Substitutions in a nanobody directed at an archaeal thioredoxin

The target is the thiol reductase thioredoxin of Candidatus Bathyarchaeota archaeon.

Target sequence: MSDVLTVVDFWHERCPWCLMLDPVINELAEEYAGKIKFVKLNVLQSLGNRKLALSYGIMGTPTLVFFCAGRIVGQAVGFMPKENLKKILNDMLQRHRDCIEKSTPLEI

Starting nanobody sequence: QLQLVESGGGLVQAGGSLRLSCTASGSTGMMGWFRQGPGKEREFVAYINLSGDFTYYADSVKGRFTISRDNAKNTLYLQMNSLKSEDTAVYYCAAEDLADIGGFVWGKGTRVTVSS

All structures and outcomes described here come from computational assessment of the interface, and none is measured by experiment.

Step 1. The starting nanobody, numbered sequentially along its chain, is the first reference. The substitution p.Tyr56Phe removes the hydroxyl from a binder ring that rests against target Phe79 and Pro81. In this variant, predicted recognition of the target is essentially intact, and the reference is kept. Phe56 meets the same target residues, which suggests that the ring matters here and the hydroxyl adds little.

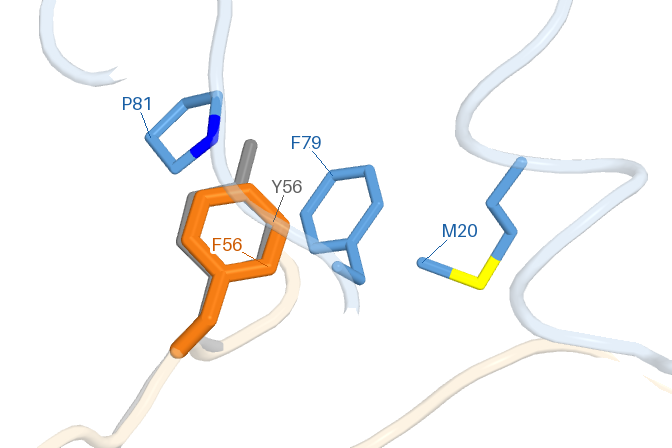
The p.Tyr56Phe site, with the old side chain in gray, the new one in orange, and target Met20, Phe79 and Pro81 in blue. These views use one predicted model apiece and draw its polar contacts as dashes; the text follows the consensus of the predictions, so the two can differ.

Step 2. The substitution p.Gly32Glu places an acidic side chain where the binder only grazes target Trp17. The variant's modelled binding falls far below that of the reference. No reliable pose emerges, so its contacts are unknown. Glycine may leave room for the target's indole ring, whereas glutamate would crowd it and bring charge into a largely nonpolar site.

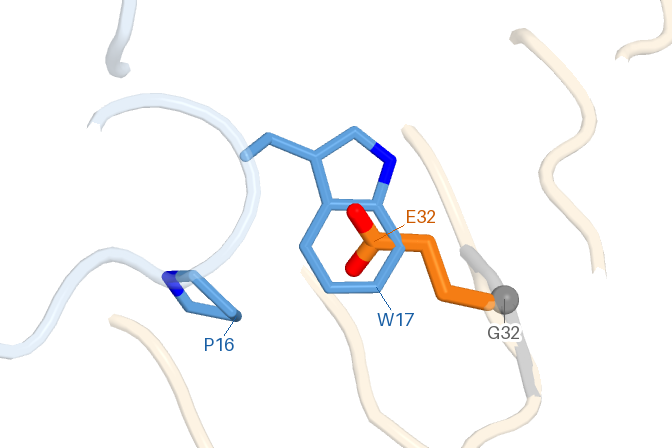
The p.Gly32Glu variant laid onto the reference pose, beside target Pro16 and Trp17.

Step 3. In p.Ala94Tyr + p.Ile101Leu, the binder's alanine starts against target Trp17, while its isoleucine touches target Arg50, Leu54 and Ile58 and forms a backbone hydrogen bond to that arginine. Under this pair, the interface is expected to become much weaker. The variant cannot be placed on the target with confidence. Tyrosine may be too large for the space beside Trp17, but this step cannot separate the two effects.

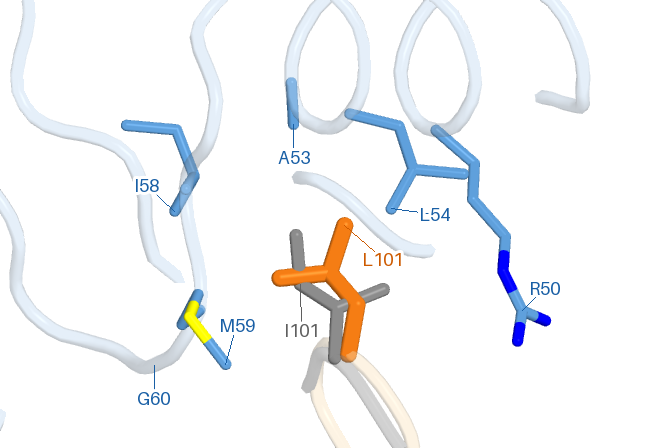
The p.Ile101Leu site, with target Arg50, Ala53, Leu54, Ile58, Met59 and Gly60.

Step 4. With p.Ala94Phe, the binder's small methyl group against target Trp17 gives way to an aromatic side chain. Against the reference, this is predicted to leave the nanobody a far poorer binder, with no dependable pose. Phenylalanine is as nonpolar as the site could require, so bulk is the likely problem. The similar tyrosine could therefore account for the loss in step 3.

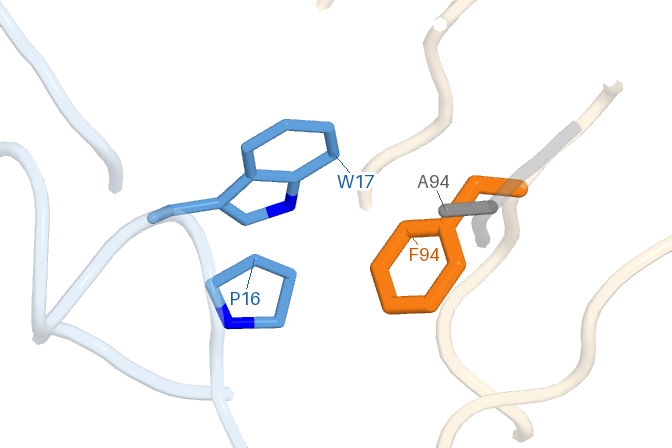
The p.Ala94Phe site, with target Pro16 and Trp17.

Step 5. The pair p.Met30Trp + p.Glu96Tyr introduces two aromatic residues. Binder Met30 lies against target Trp17, Thr61, Pro62 and Gly78, and binder Glu96 touches target Gly60 and hydrogen-bonds to the Thr61 backbone. Together the substitutions make computed binding much weaker, and the complex is too uncertain to yield contacts. A rigid indole may not fit where flexible methionine does, or the glutamate's hydrogen bond may be missed; neither explanation is isolated.

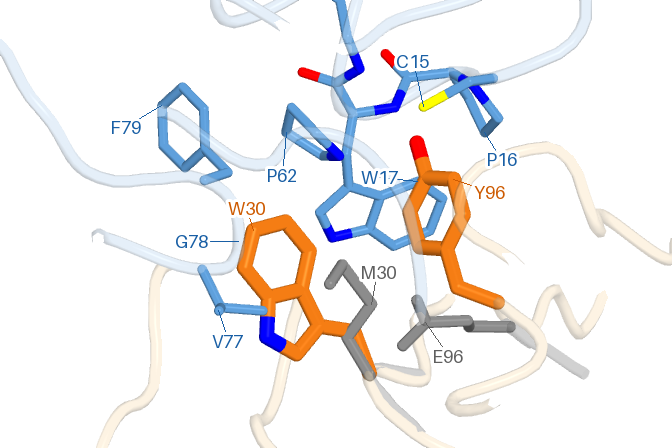
The p.Met30Trp + p.Glu96Tyr variant laid onto the reference pose, with target residues including Trp17, Pro62, Val77 and Gly78.

Step 6. The next pair is p.Tyr47Trp + p.Gly102Arg. Binder Tyr47 contacts target Trp17 and Phe79 and hydrogen-bonds to the latter's backbone, while the backbone of binder Gly102 bonds to target His12. In this variant, predicted recognition is far poorer, and no trustworthy arrangement of the partners is found. Both positions gain bulk, so crowding at either is plausible.

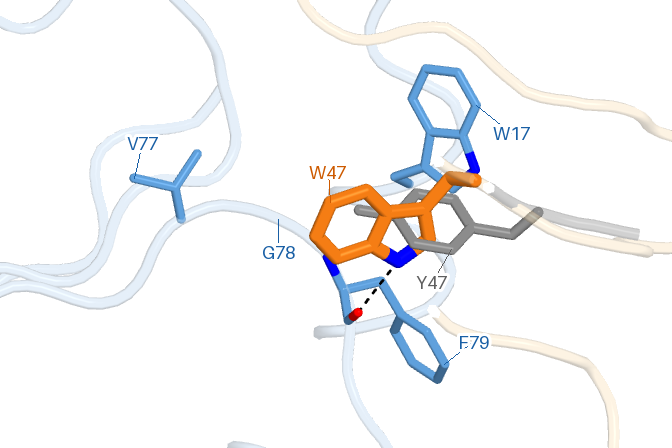
The p.Tyr47Trp site, with target Trp17, Val77, Gly78 and Phe79.

Step 7. In p.Gly32Gln + p.Gly102Lys, long polar side chains replace the binder glycine that brushes target Trp17 and the one whose backbone bonds to target His12. The variant's predicted binding underperforms the reference by a wide margin, and its pose is unresolved. Every variant so far that replaces either glycine fares badly, consistent with a need for space or backbone freedom, although only position 32 has been changed alone.

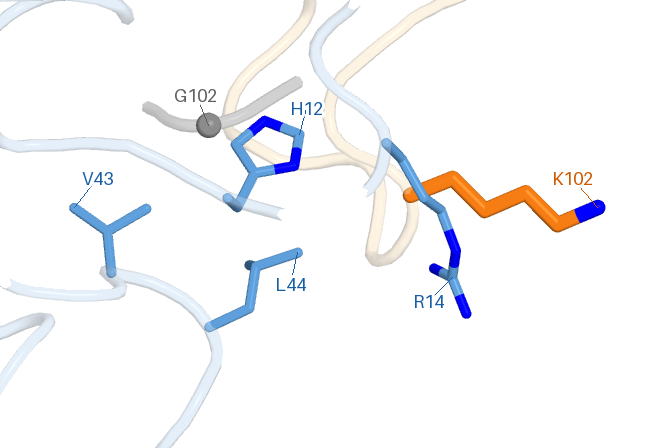
The p.Gly102Lys site, with the variant laid onto the reference pose near target His12, Arg14, Val43 and Leu44.

Step 8. The substitution p.Phe54Gln exchanges a binder ring lying on target Pro81 for a polar amide. Under this change, the modelled interface becomes much weaker, and the new contacts cannot be assigned. Aromatic faces pack well against proline rings, and glutamine probably offers no equivalent surface.

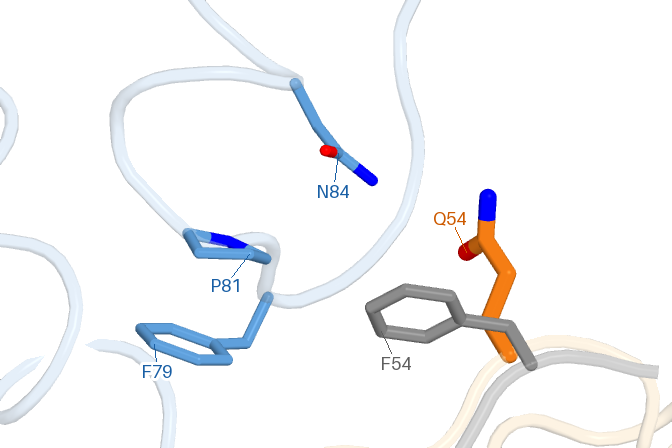
The p.Phe54Gln site, with target Phe79, Pro81 and Asn84.

Step 9. At the same binder position, p.Phe54Val replaces the ring on target Pro81 with a small, branched hydrocarbon. Relative to the reference, it is predicted to leave a far poorer binder, again without a credible pose. Nonpolar character alone appears insufficient, perhaps because valine is too short to reach the proline.

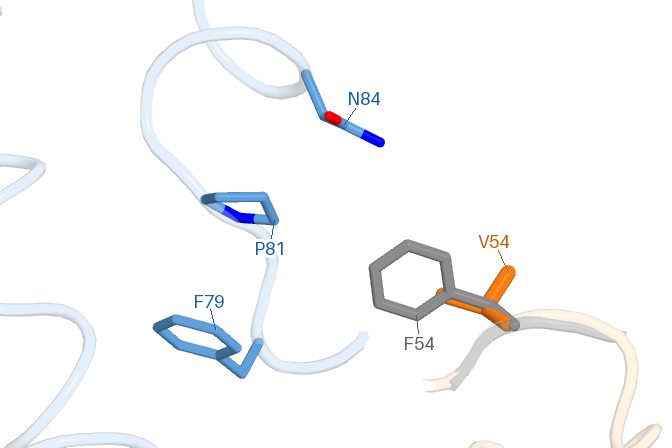
The p.Phe54Val variant laid onto the reference pose, with target Phe79, Pro81 and Asn84.

Step 10. The substitution p.Tyr47Ile removes the binder phenol that contacts target Trp17 and Phe79 and bonds to the Phe79 backbone. It makes predicted binding little different, and the reference stands. Ile47 still touches both aromatic residues, though the hydrogen bond is gone and binder Met30 loses contact with target Thr61 and Pro62. Nonpolar packing thus seems to be the main contribution of position 47.

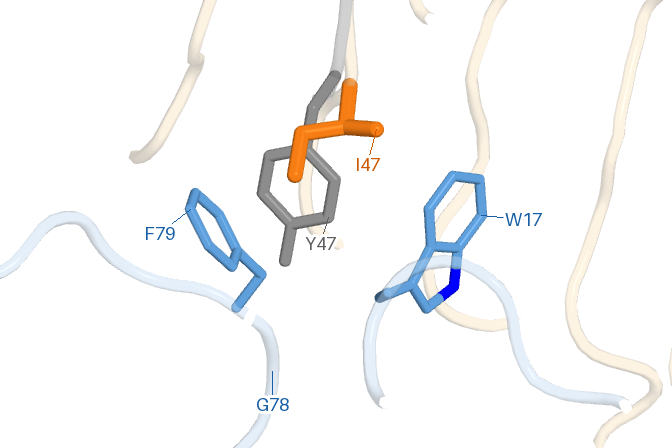
The p.Tyr47Ile site, with target Trp17, Gly78 and Phe79.

Step 11. With p.Phe54Ile, an aliphatic side chain one carbon larger than valine replaces the binder ring on target Pro81. In this variant, computed recognition is poorer than in the reference. The pose remains uncertain, but the loss is smaller than with valine or glutamine. Isoleucine may restore some nonpolar surface without reproducing the flat face of phenylalanine.

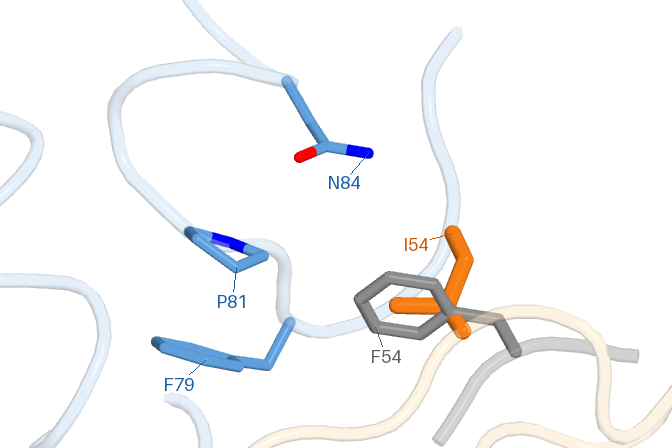
The p.Phe54Ile site, with target Phe79, Pro81 and Asn84.

Step 12. Here p.Ile101Leu is made alone, at the binder residue that touches target Arg50, Leu54 and Ile58. The variant's predicted binding outperforms the reference, which it now replaces. Leu101 keeps the backbone hydrogen bond to target Arg50 and packs against target Val43, Leu54 and Gly60, while binder Phe44 gains contact with target Trp17. Moving the branch one carbon outward probably suits this nonpolar patch. The result also points to Tyr94 as the liability in step 3.

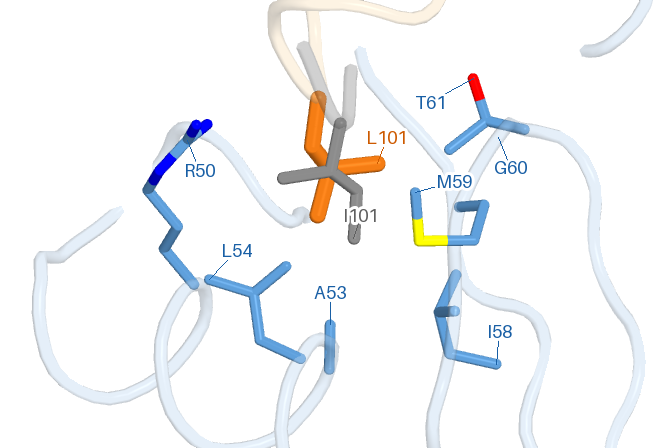
The p.Ile101Leu site, with target residues including Arg50, Leu54, Ile58 and Gly60.

Step 13. The substitution p.Phe54Trp enlarges a binder ring that, in the new reference, lies against target Met80 and Pro81. Under this change, the interface is expected to become much weaker. Trp54 only skims target Met80 and Asn84, the packing on Pro81 is lost, and binder Phe44 parts from target Trp17. Since polar, aliphatic and larger aromatic replacements all fall short, the site appears to favor the particular size and shape of phenylalanine.

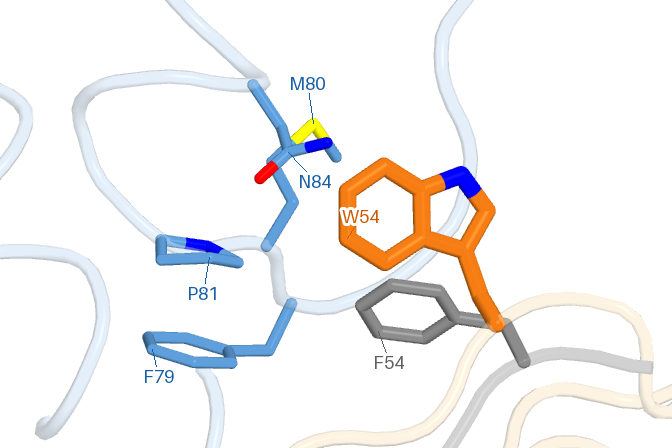
The p.Phe54Trp site, with target Phe79, Met80, Pro81 and Asn84.

Step 14. The substitution p.Glu96Arg reverses the charge of the binder residue that touches target Gly60 and bonds to the Thr61 backbone. Against the reference, it is predicted to leave a poorer binder. Arg96 still meets Gly60 but bonds to the backbone of target Met59 instead. Binder Leu101 gains packing against target Arg50 and Met59, while binder Met30 loses target Thr61. The new contacts apparently do not compensate for a carboxylate suited to accepting a backbone hydrogen bond at Thr61.

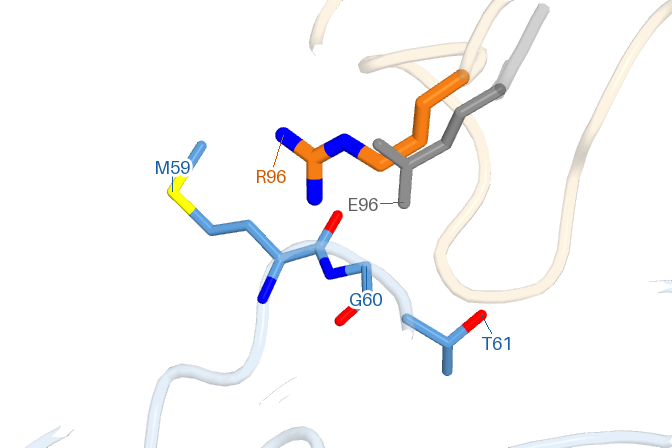
The p.Glu96Arg site, with target Met59, Gly60 and Thr61.

Step 15. With p.Leu98Trp, an indole replaces a binder side chain that scarcely reaches target Met59. The substitution makes modelled binding much stronger, and the variant becomes the reference. Trp98 lies against target Met59 and Gly60, and binder Glu96 gains packing on target Thr61, although binder Met30 loses target Pro62. The broad ring probably covers surface that leucine leaves exposed, since methionine pairs well with aromatic rings and glycine allows a close approach.

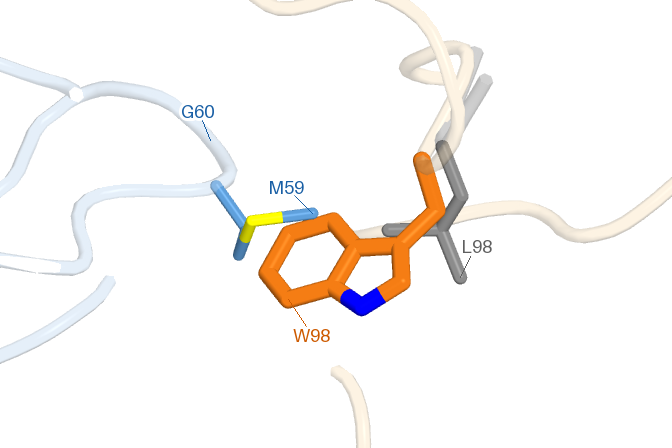
The p.Leu98Trp site, with target Met59 and Gly60.

Step 16. The substitution p.Met30Val shortens a binder side chain that now spans target Trp17, Thr61, Val77 and Gly78. In this variant, predicted recognition is far poorer, and no well-defined complex results. Methionine's long, unbranched chain probably bridges these separate parts of the target in a way that valine cannot.

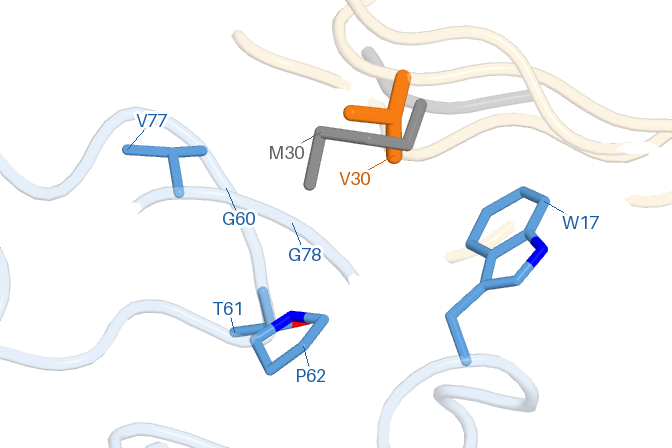
The p.Met30Val variant laid onto the reference pose, with target residues including Trp17, Thr61, Val77 and Gly78.

Step 17. The pair p.Leu50Arg + p.Asp100Arg alters binder Leu50, which has no persistent target contact, and binder Asp100, which forms a salt bridge with target Arg50. The variant's computed binding outperforms the reference, and both substitutions are carried forward. The binder's new Arg50 also makes no lasting contact, and its Arg100 only grazes target Arg50, so the salt bridge is lost. The contacts do not explain the gain, and neither substitution can be credited alone.

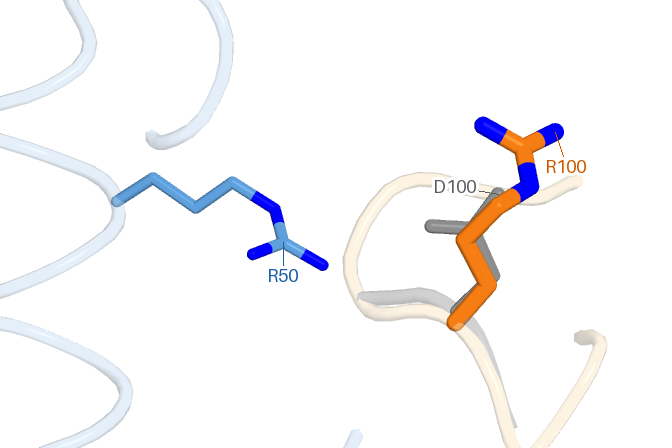
The binder's p.Asp100Arg site, with target Arg50.

The best design overall carries p.Leu50Arg + p.Leu98Trp + p.Asp100Arg + p.Ile101Leu. It is predicted to bind far better than the starting nanobody, and its interface is modelled with confidence.

Final nanobody sequence: QLQLVESGGGLVQAGGSLRLSCTASGSTGMMGWFRQGPGKEREFVAYINRSGDFTYYADSVKGRFTISRDNAKNTLYLQMNSLKSEDTAVYYCAAEDWARLGGFVWGKGTRVTVSS

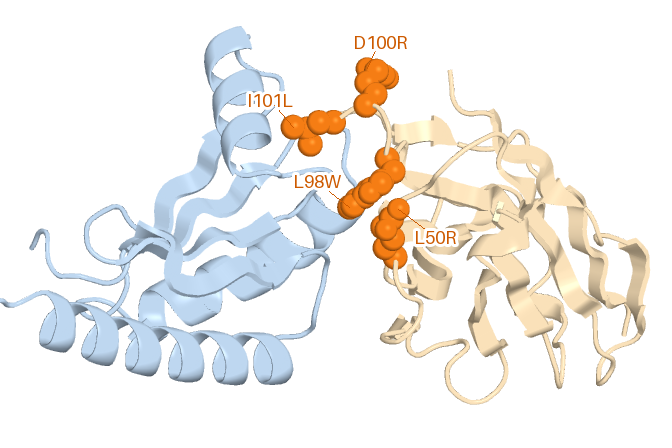
The whole final complex, with the target in pale blue, the binder in pale orange and the side chains that differ from the start as orange spheres.

The predictions favor a largely nonpolar binder surface fitted closely around target Trp17. Binder Met30, Phe34, Phe44, Tyr47 and Phe104 surround this residue, with the phenylalanines also reaching target Pro16 or Met20. Position 30 does best with flexible methionine, position 47 accepts tyrosine or isoleucine, and positions 32 and 94 are best kept small. Along target Phe79 to Pro81, the preference is for phenylalanine at binder position 54 and either tyrosine or phenylalanine at 56.

Around target Met59 to Thr61, the predictions favor a hydrogen-bonding glutamate at binder position 96, a broad tryptophan ring at 98, and leucine at 101, which extends to target Val43, Leu54 and Ile58. Arginines at binder positions 50 and 100 are favored as a pair, for reasons that remain unclear. The changes to avoid, on the same computed evidence, are added bulk at 32 or 94, a short branched residue at 30, charge reversal at 96 and replacement of Phe54. Long basic side chains at 102 are also suspect, although they are tested only in combination.